The binder covers a patch of an ABM domain-containing protein where a strand, carrying both hydrophobic and acidic side chains, runs beside a largely hydrophobic helical surface. It is an antibody Fv, numbered sequentially along each chain. All structures and outcomes here are computed predictions, with no experimental confirmation.

Target: MLIVLAEANLGEGALDAGRDAFPAMVEASRAEEGCLGYSYAVDILDASKFVIVEKWVDDAALAFHFQTPHMAKFQQALQGLDIEITELAKYQADDGSPLM

Starting design: VH: EVQLVQSGAEVKKPGSSVKVSCKASGYDFLLAYIHWVRQAPGQGLEWIGEILPALLIIKYNQKFKDRATLTVDKSTSTAYMELSSLRSEDTAVYYCARSIVREDFGALDVWGQGTLVTVSS VL: DIQMTQSPSSVSASVGDRVTITCKASQSIGIDLAWYQQKPGKSPKLLIYKGGNLYSGVPSRFSDSGSGTDFTLTISSLQPEDFATYFCQQYYNGRMTFGGGTKVEIK

Folding the sequences together gives this model.
Amino acid sequence: MLIVLAEANLGEGALDAGRDAFPAMVEASRAEEGCLGYSYAVDILDASKFVIVEKWVDDAALAFHFQTPHMAKFQQALQGLDIEITELAKYQADDGSPLM
Amino acid sequence: EVQLVQSGAEVKKPGSSVKVSCKASGYDFLLAYIHWVRQAPGQGLEWIGEILPALLIIKYNQKFKDRATLTVDKSTSTAYMELSSLRSEDTAVYYCARSIVREDFGALDVWGQGTLVTVSS
Amino acid sequence: DIQMTQSPSSVSASVGDRVTITCKASQSIGIDLAWYQQKPGKSPKLLIYKGGNLYSGVPSRFSDSGSGTDFTLTISSLQPEDFATYFCQQYYNGRMTFGGGTKVEIK
Repeated sequence: MLIVLAEANLGEGALDAGRDAFPAMVEASRAEEGCLGYSYAVDILDASKFVIVEKWVDDAALAFHFQTPHMAKFQQALQGLDIEITELAKYQADDGSPLM
Repeated sequence: EVQLVQSGAEVKKPGSSVKVSCKASGYDFLLAYIHWVRQAPGQGLEWIGEILPALLIIKYNQKFKDRATLTVDKSTSTAYMELSSLRSEDTAVYYCARSIVREDFGALDVWGQGTLVTVSS
Repeated sequence: DIQMTQSPSSVSASVGDRVTITCKASQSIGIDLAWYQQKPGKSPKLLIYKGGNLYSGVPSRFSDSGSGTDFTLTISSLQPEDFATYFCQQYYNGRMTFGGGTKVEIK
């Protein structure tokens, strides 16, 4: 399993300007066969901070994700928005274990 | 080894455009910003803009917003900077540089060798 | 834009001297500052980033201090290879600006 963790700083007005694009991207990404999870969240202590968590079956699934029409549409919608990606990394992970 | 290799020097006339290339190797091209910075002869450094290839997130220095265009070719791991409506004051060395998207974002850890652009009639 | 004011513009020094370069931001940038070394005809090289983190391969004679608006680069014992121009750079809001540079010359 592949986990992608990202963080973004949203400048003034970026959350509102992306009000259609962000949900559309999340919904379309969750519908991909190789997607195990895909979420955008706002940090409860910092309304300008997005936290992004993605889970993919493997590297091929992630590579496919970058070639989708909804990715291209999302990239176009992000043009001109005041967004800075401050963390972006991928991690190989096992299936996990119960906490206890 | 992480490297950024730029296209060769160019001589341009006023009013024309220039497109400088920056080929990246040794890292995942999608996961780092590419920045463009210029240095006029005997002068300091001036930031032109940045692009994140994964999401095509682009920011420009306001001074260049109407004349600069940043693009990438993901298949060749190459970034491009195009500057239009060239003037003599655009004569400079143009650098590409990388910032990784982690706790040290914005610091430029790897630089291209620079591309001299000379604008003269 | 966040303006970066760097001083002095030049300094003459001898091998073994302690050299101090200052950089002042027009508004608080926290610790989001980097220092670069540039030799004639060469690309800049990263020295220090994010409040005192030495970049890989940078000698320990380089250090910085400061937060907010006032920052200092120190070379504790100047070596022959340290004669160069030094730039500060802020990256607080992703819209980078650079200081004007400080040329360190042999006395």

Binder residues are marked heavy or light; unmarked residues belong to the target. At the start, CDR-H1 touches F66, I85 and L88, CDR-H2 spans the helices and the strand, and CDR-H3 lies along E84 to L88. Each variant is built on the running best, initially this design.

The first variant is heavy Y33F + A54T. Heavy Y33, in CDR-H1, rests on I85 and hydrogen-bonds to its backbone, while heavy A54, in CDR-H2, touches F66 and bonds through its backbone to Q75. Taken together, the edits appear to disfavor predicted binding. Both new residues keep those contacts except the bond to I85. The missing hydroxyl is a plausible cause, though the threonine may contribute.

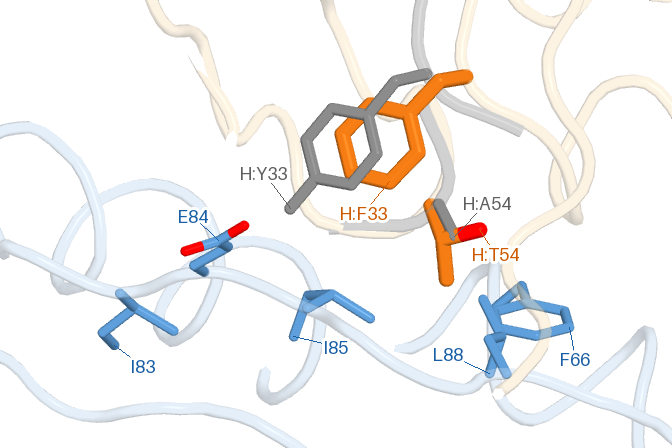
Heavy Y33F + A54T near F66 and I85, with old side chains gray, new ones orange and target residues blue. These views use one predicted model apiece and draw its polar contacts as dashes; the text counts only contacts that most of the models share.

Heavy L56D + K59L replaces a CDR-H2 leucine lying against Q75 and a lysine salt-bridged to D82 and E84. Predicted affinity stands far below that of the running best. The variant cannot be placed reliably, so its contacts are unknown. Removing a positive charge and adding a negative one probably suits this acidic region poorly.

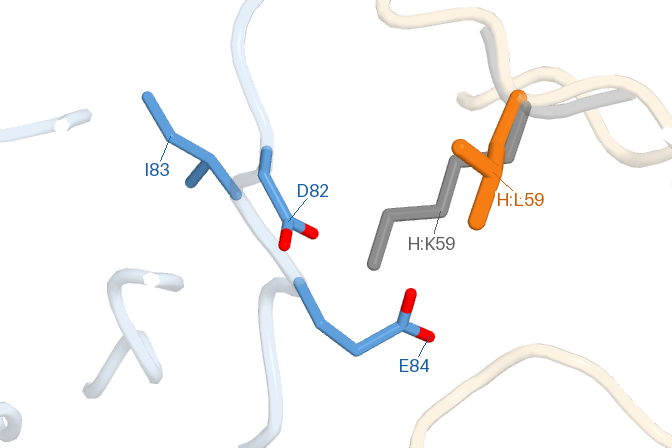
Heavy K59L beside D82 and E84, with the variant laid onto the earlier pose.

In heavy L30Y + E103R, the old CDR-H1 leucine contacts F66 and the old CDR-H3 glutamate only grazes E87. This variant is predicted to bind far more strongly and becomes the running best. Heavy Y30 stays on F66, while heavy R103 forms a salt bridge with E7, lies against E87 and makes a backbone hydrogen bond to it. Reversing the charge beside two target acids looks helpful, although this pair alone cannot assign the credit.

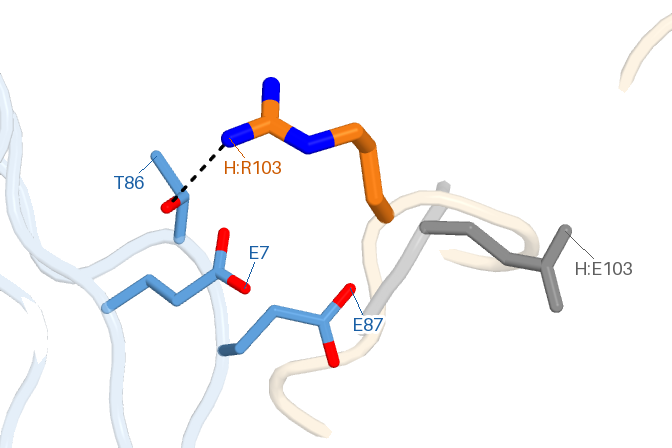
Heavy E103R with E7, T86 and E87.

Heavy R103N swaps that arginine, with its E7 and E87 contacts, for a short neutral amide. Taken on its own, it appears to disfavor modelled binding. The backbone bond to E87 survives, but the salt bridge and packing go, suggesting that charge and reach matter here.

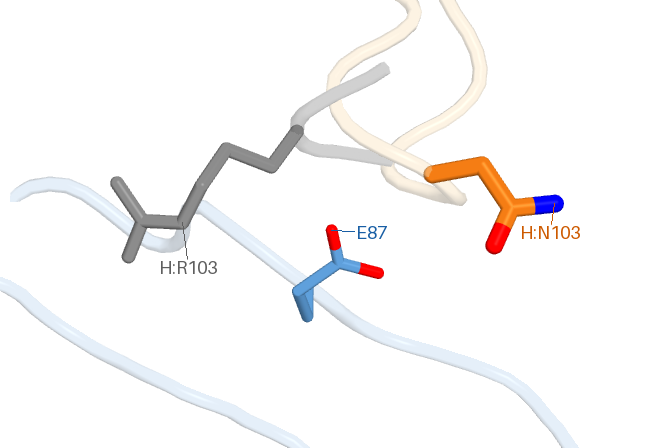
Heavy R103N near E87, with the old binder laid onto the new pose.

Heavy Y30S removes the ring that rests on F66. Computed affinity stands below that of the running best. Serine leaves F66 and merely brushes L88, so it is probably too small and polar to cover the target's aromatic side chain.

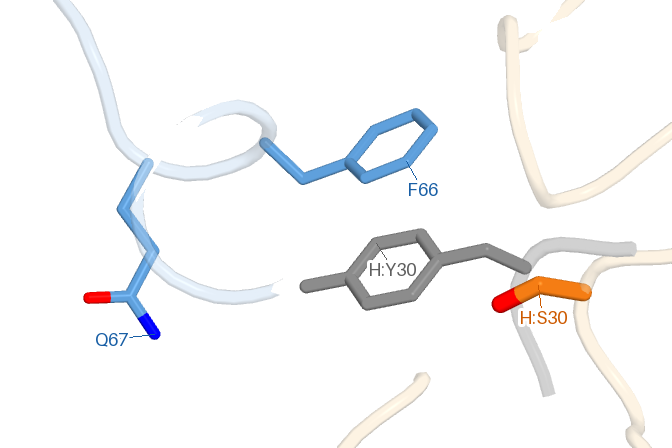
Heavy Y30S beside F66 and Q67.

Heavy V101L + R103H changes the arginine paired with E7 and a CDR-H3 valine that lies along I85 to L88, bonding backbone to backbone with L88. The variant is expected to bind less strongly. Leucine reproduces the valine's contacts, whereas histidine keeps only the backbone bond to E87. Histidine is shorter and mostly uncharged, making the lost salt bridge the likelier cause.

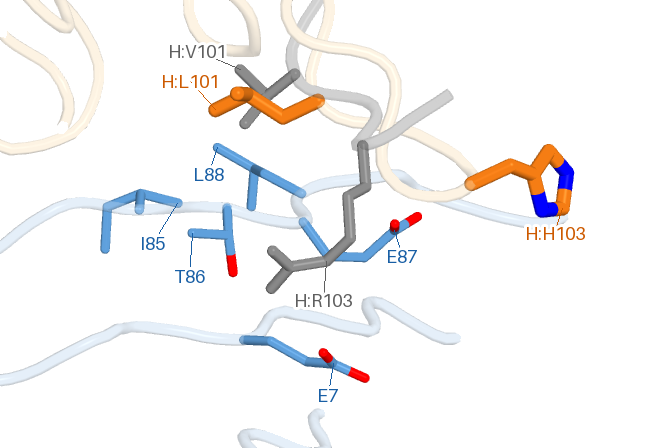
Heavy V101L + R103H with E7 and I85 to L88.

Heavy V101L + R103G starts from the same valine on the strand and arginine at E7. Together, these edits appear to weaken predicted binding. Leucine now holds no consistent contact, and glycine only skims T86 and E87. A flexible glycine may loosen the loop, but the leucine's own effect is not isolated in either pairing.

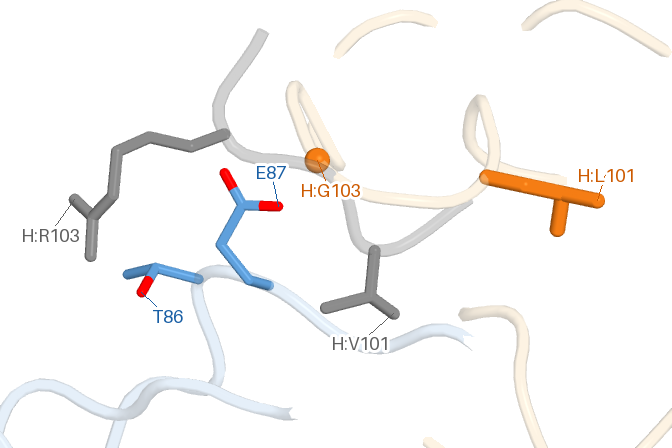
Heavy V101L + R103G near T86 and E87, with the old binder laid onto the new pose.

Heavy L55Y + V101N alters that valine and the CDR-H2 leucine nestled among F74, L78 and I85. Predicted affinity falls far below that of the running best. Tyrosine touches M71, F74 and L78 and hydrogen-bonds to target E54, but leaves I85. Asparagine hardly reaches L88, and heavy R103 loses its backbone bond to E87. A weaker hold on the strand could explain the drop, with either edit contributing.

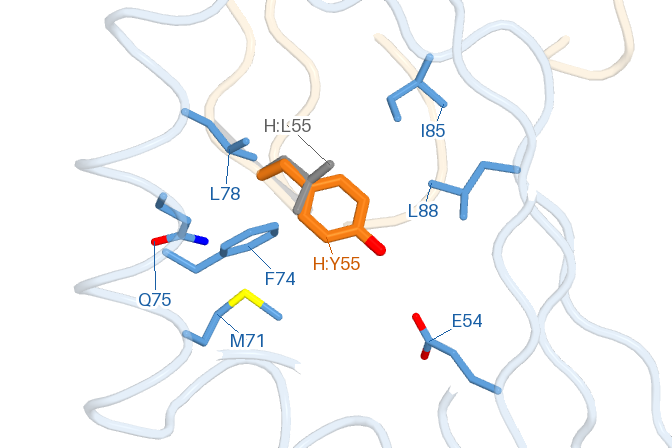
Heavy L55Y among target E54, M71, F74, L78 and I85.

Next is heavy D28Y + L56Y. The CDR-H1 aspartate pairs with K90 while sitting near the like-charged target D59, and the leucine touches Q75. The variant is predicted to bind less strongly. Heavy Y28 contacts L62, F66 and K90 and bonds to the A63 backbone, and heavy Y56 stays on Q75. The added packing may not repay the lost salt bridge, or the second ring may carry its own cost.

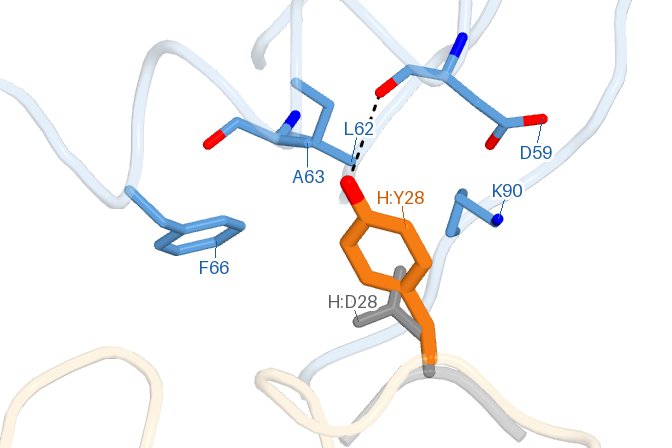
Heavy D28Y with target D59, L62, A63, F66 and K90.

Heavy L55I moves one methyl group in the side chain touching F74, L78 and I85. Taken on its own, it appears to disfavor predicted binding heavily. Isoleucine keeps I85 and gains M71 but loses F74 and L78. Since hydrophobicity hardly changes, this pocket probably selects for shape, and branching next to the backbone fits it poorly.

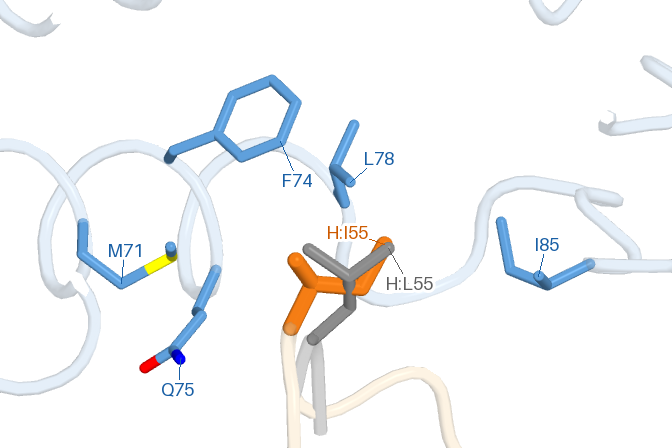
Heavy L55I among M71, F74, L78 and I85.

Heavy Y33R replaces the tyrosine that hydrogen-bonds to the I85 backbone. Modelled affinity stands above that of the running best, and the edit is carried forward. Arginine keeps the bond, and heavy L56 gains a backbone bond to Q79. A positively charged donor may suit the acidic strand, though no new salt bridge appears to support that.

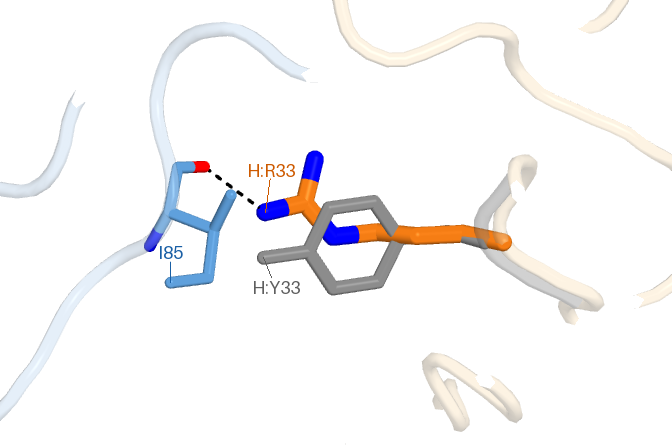
Heavy Y33R beside I85.

Heavy Y30L returns the tyrosine on F66 to the original leucine. The variant is expected to bind about as strongly, and tyrosine stays. Leucine also covers F66, which serine does not, so either sizeable hydrophobic group seems adequate. This points to heavy E103R as the main source of the earlier large gain, although the background now differs.

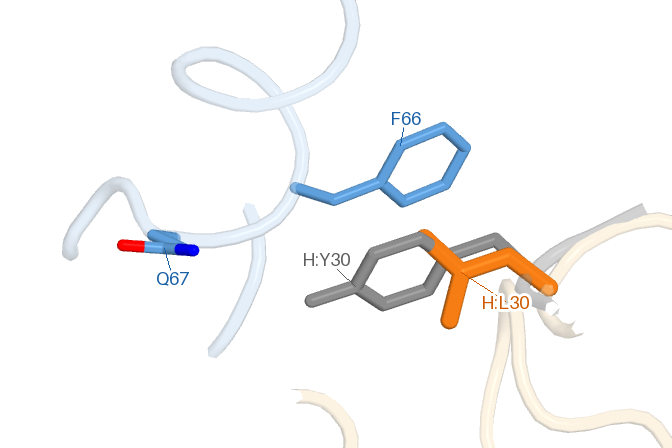
Heavy Y30L beside F66 and Q67.

Heavy R103K edits an arginine that now bridges to E7, hydrogen-bonds to T86, contacts E87 and sits near the positive K49. Taken on its own, it appears binding-neutral in the prediction, so arginine remains. Lysine preserves the salt bridge and E87 contacts and rests against T86. A long cation seems to be what counts.

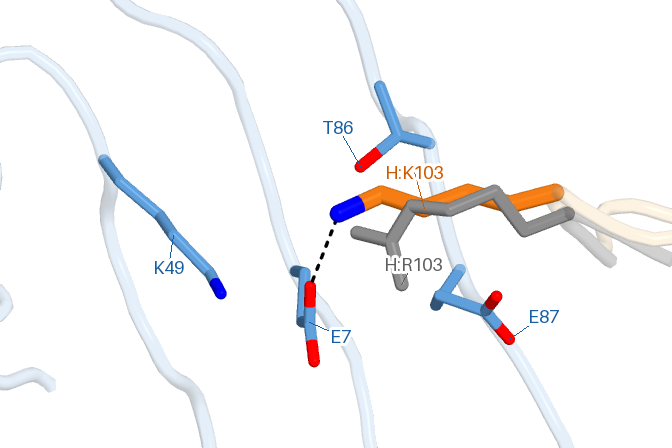
Heavy R103K with E7, K49, T86 and E87.

Heavy A107G + light Y91R changes residues in CDR-H3 and CDR-L3, neither in regular contact with the target. Predicted affinity stands above that of the running best, and both edits are kept. Light R91 forms a salt bridge with E84, as heavy R33 now does, and heavy R103 gains a bond between its backbone and that of T86. The extra charge at E84 plausibly helps, despite the acidic heavy E50 nearby. Glycine makes no lasting contact but might let the loop settle, so the credit cannot be divided.

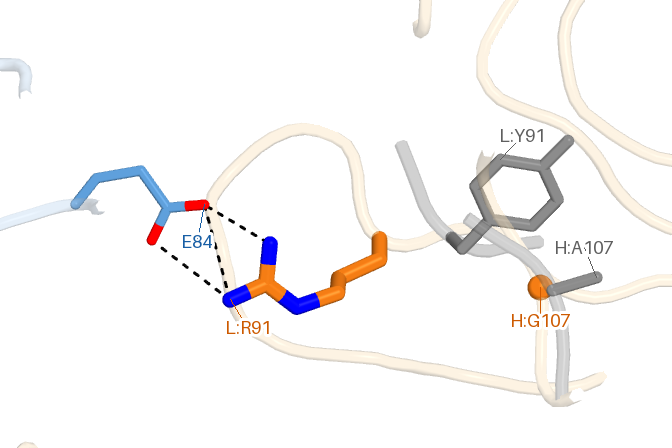
Heavy A107G + light Y91R with E84.

In heavy L31V + L56N, the first leucine reaches from CDR-H1 to L88 and K90, and the second touches Q75. The variant is predicted to bind less strongly. Valine keeps only L88, while asparagine holds Q75 and adds a backbone bond to Q79. Framework residue heavy K74 also loses hydrogen bonds to Q75 and the F66 backbone. These losses may outweigh the gain, and either edit could be responsible.

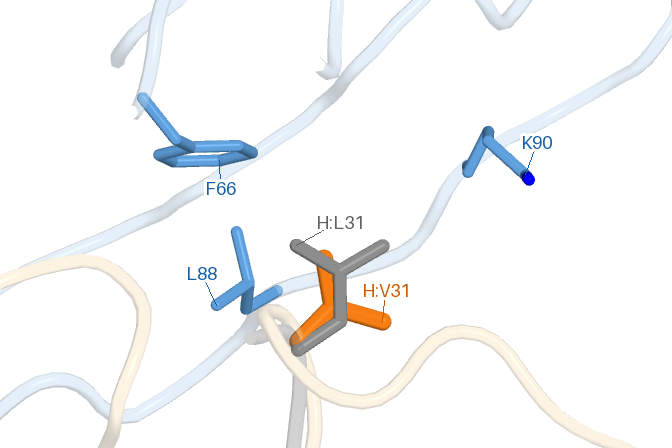
Heavy L31V with F66, L88 and K90.

Heavy A54Y enlarges the alanine that touches F66 and bonds through its backbone to Q75. Taken on its own, it appears neutral for computed binding, so alanine stays. Tyrosine contacts A6, F66 and L88 and hydrogen-bonds to target E54, but the Q75 bond goes and heavy L55 trades I85 for M71. There seems to be room for a ring, with gains and losses roughly cancelling.

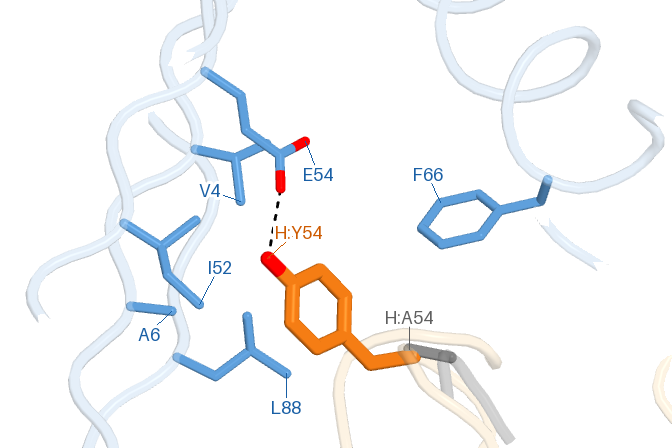
Heavy A54Y among target A6, E54, F66 and L88.

The overall best carries heavy L30Y + Y33R + E103R + A107G and light Y91R. It is predicted to bind far more strongly than the start, with a confidently modelled interface.

Final design: VH: EVQLVQSGAEVKKPGSSVKVSCKASGYDFYLARIHWVRQAPGQGLEWIGEILPALLIIKYNQKFKDRATLTVDKSTSTAYMELSSLRSEDTAVYYCARSIVRRDFGGLDVWGQGTLVTVSS VL: DIQMTQSPSSVSASVGDRVTITCKASQSIGIDLAWYQQKPGKSPKLLIYKGGNLYSGVPSRFSDSGSGTDFTLTISSLQPEDFATYFCQQRYNGRMTFGGGTKVEIK

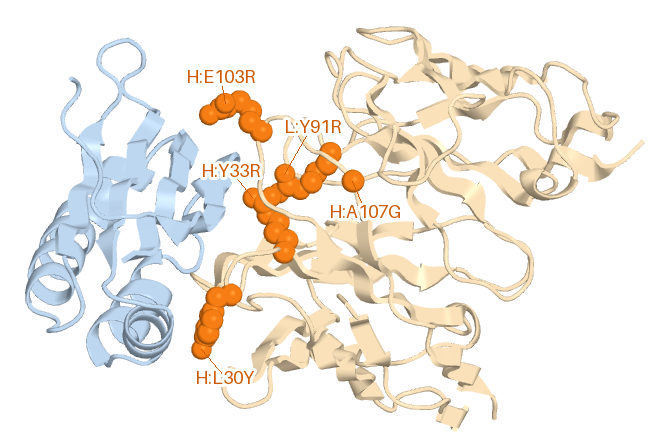
The whole final complex, with the target pale blue, the binder pale orange and side chains that differ from the start as orange spheres.

Against this target, the predictions favor positive charge facing the acidic residues. That means arginine or lysine at heavy 103 to reach E7, and heavy R33, heavy K59 and light R91 around E84. They also favor engaging the strand's backbone, with a side-chain donor at heavy 33 for I85 and heavy V101 lying along the strand and bonding to L88.

On the hydrophobic side, they favor leucine at heavy 55 among F74, L78 and I85, and leucine or tyrosine at heavy 30 over F66. Heavy 54 accepts alanine or tyrosine. Heavy D28, L31, L56, K59 and V101 are sensible to keep, though their replacements fare worse only as parts of paired edits. The predictions argue against a short, neutral or acidic residue at heavy 103, a small polar one at heavy 30, isoleucine at heavy 55, and making CDR-H2 more negative.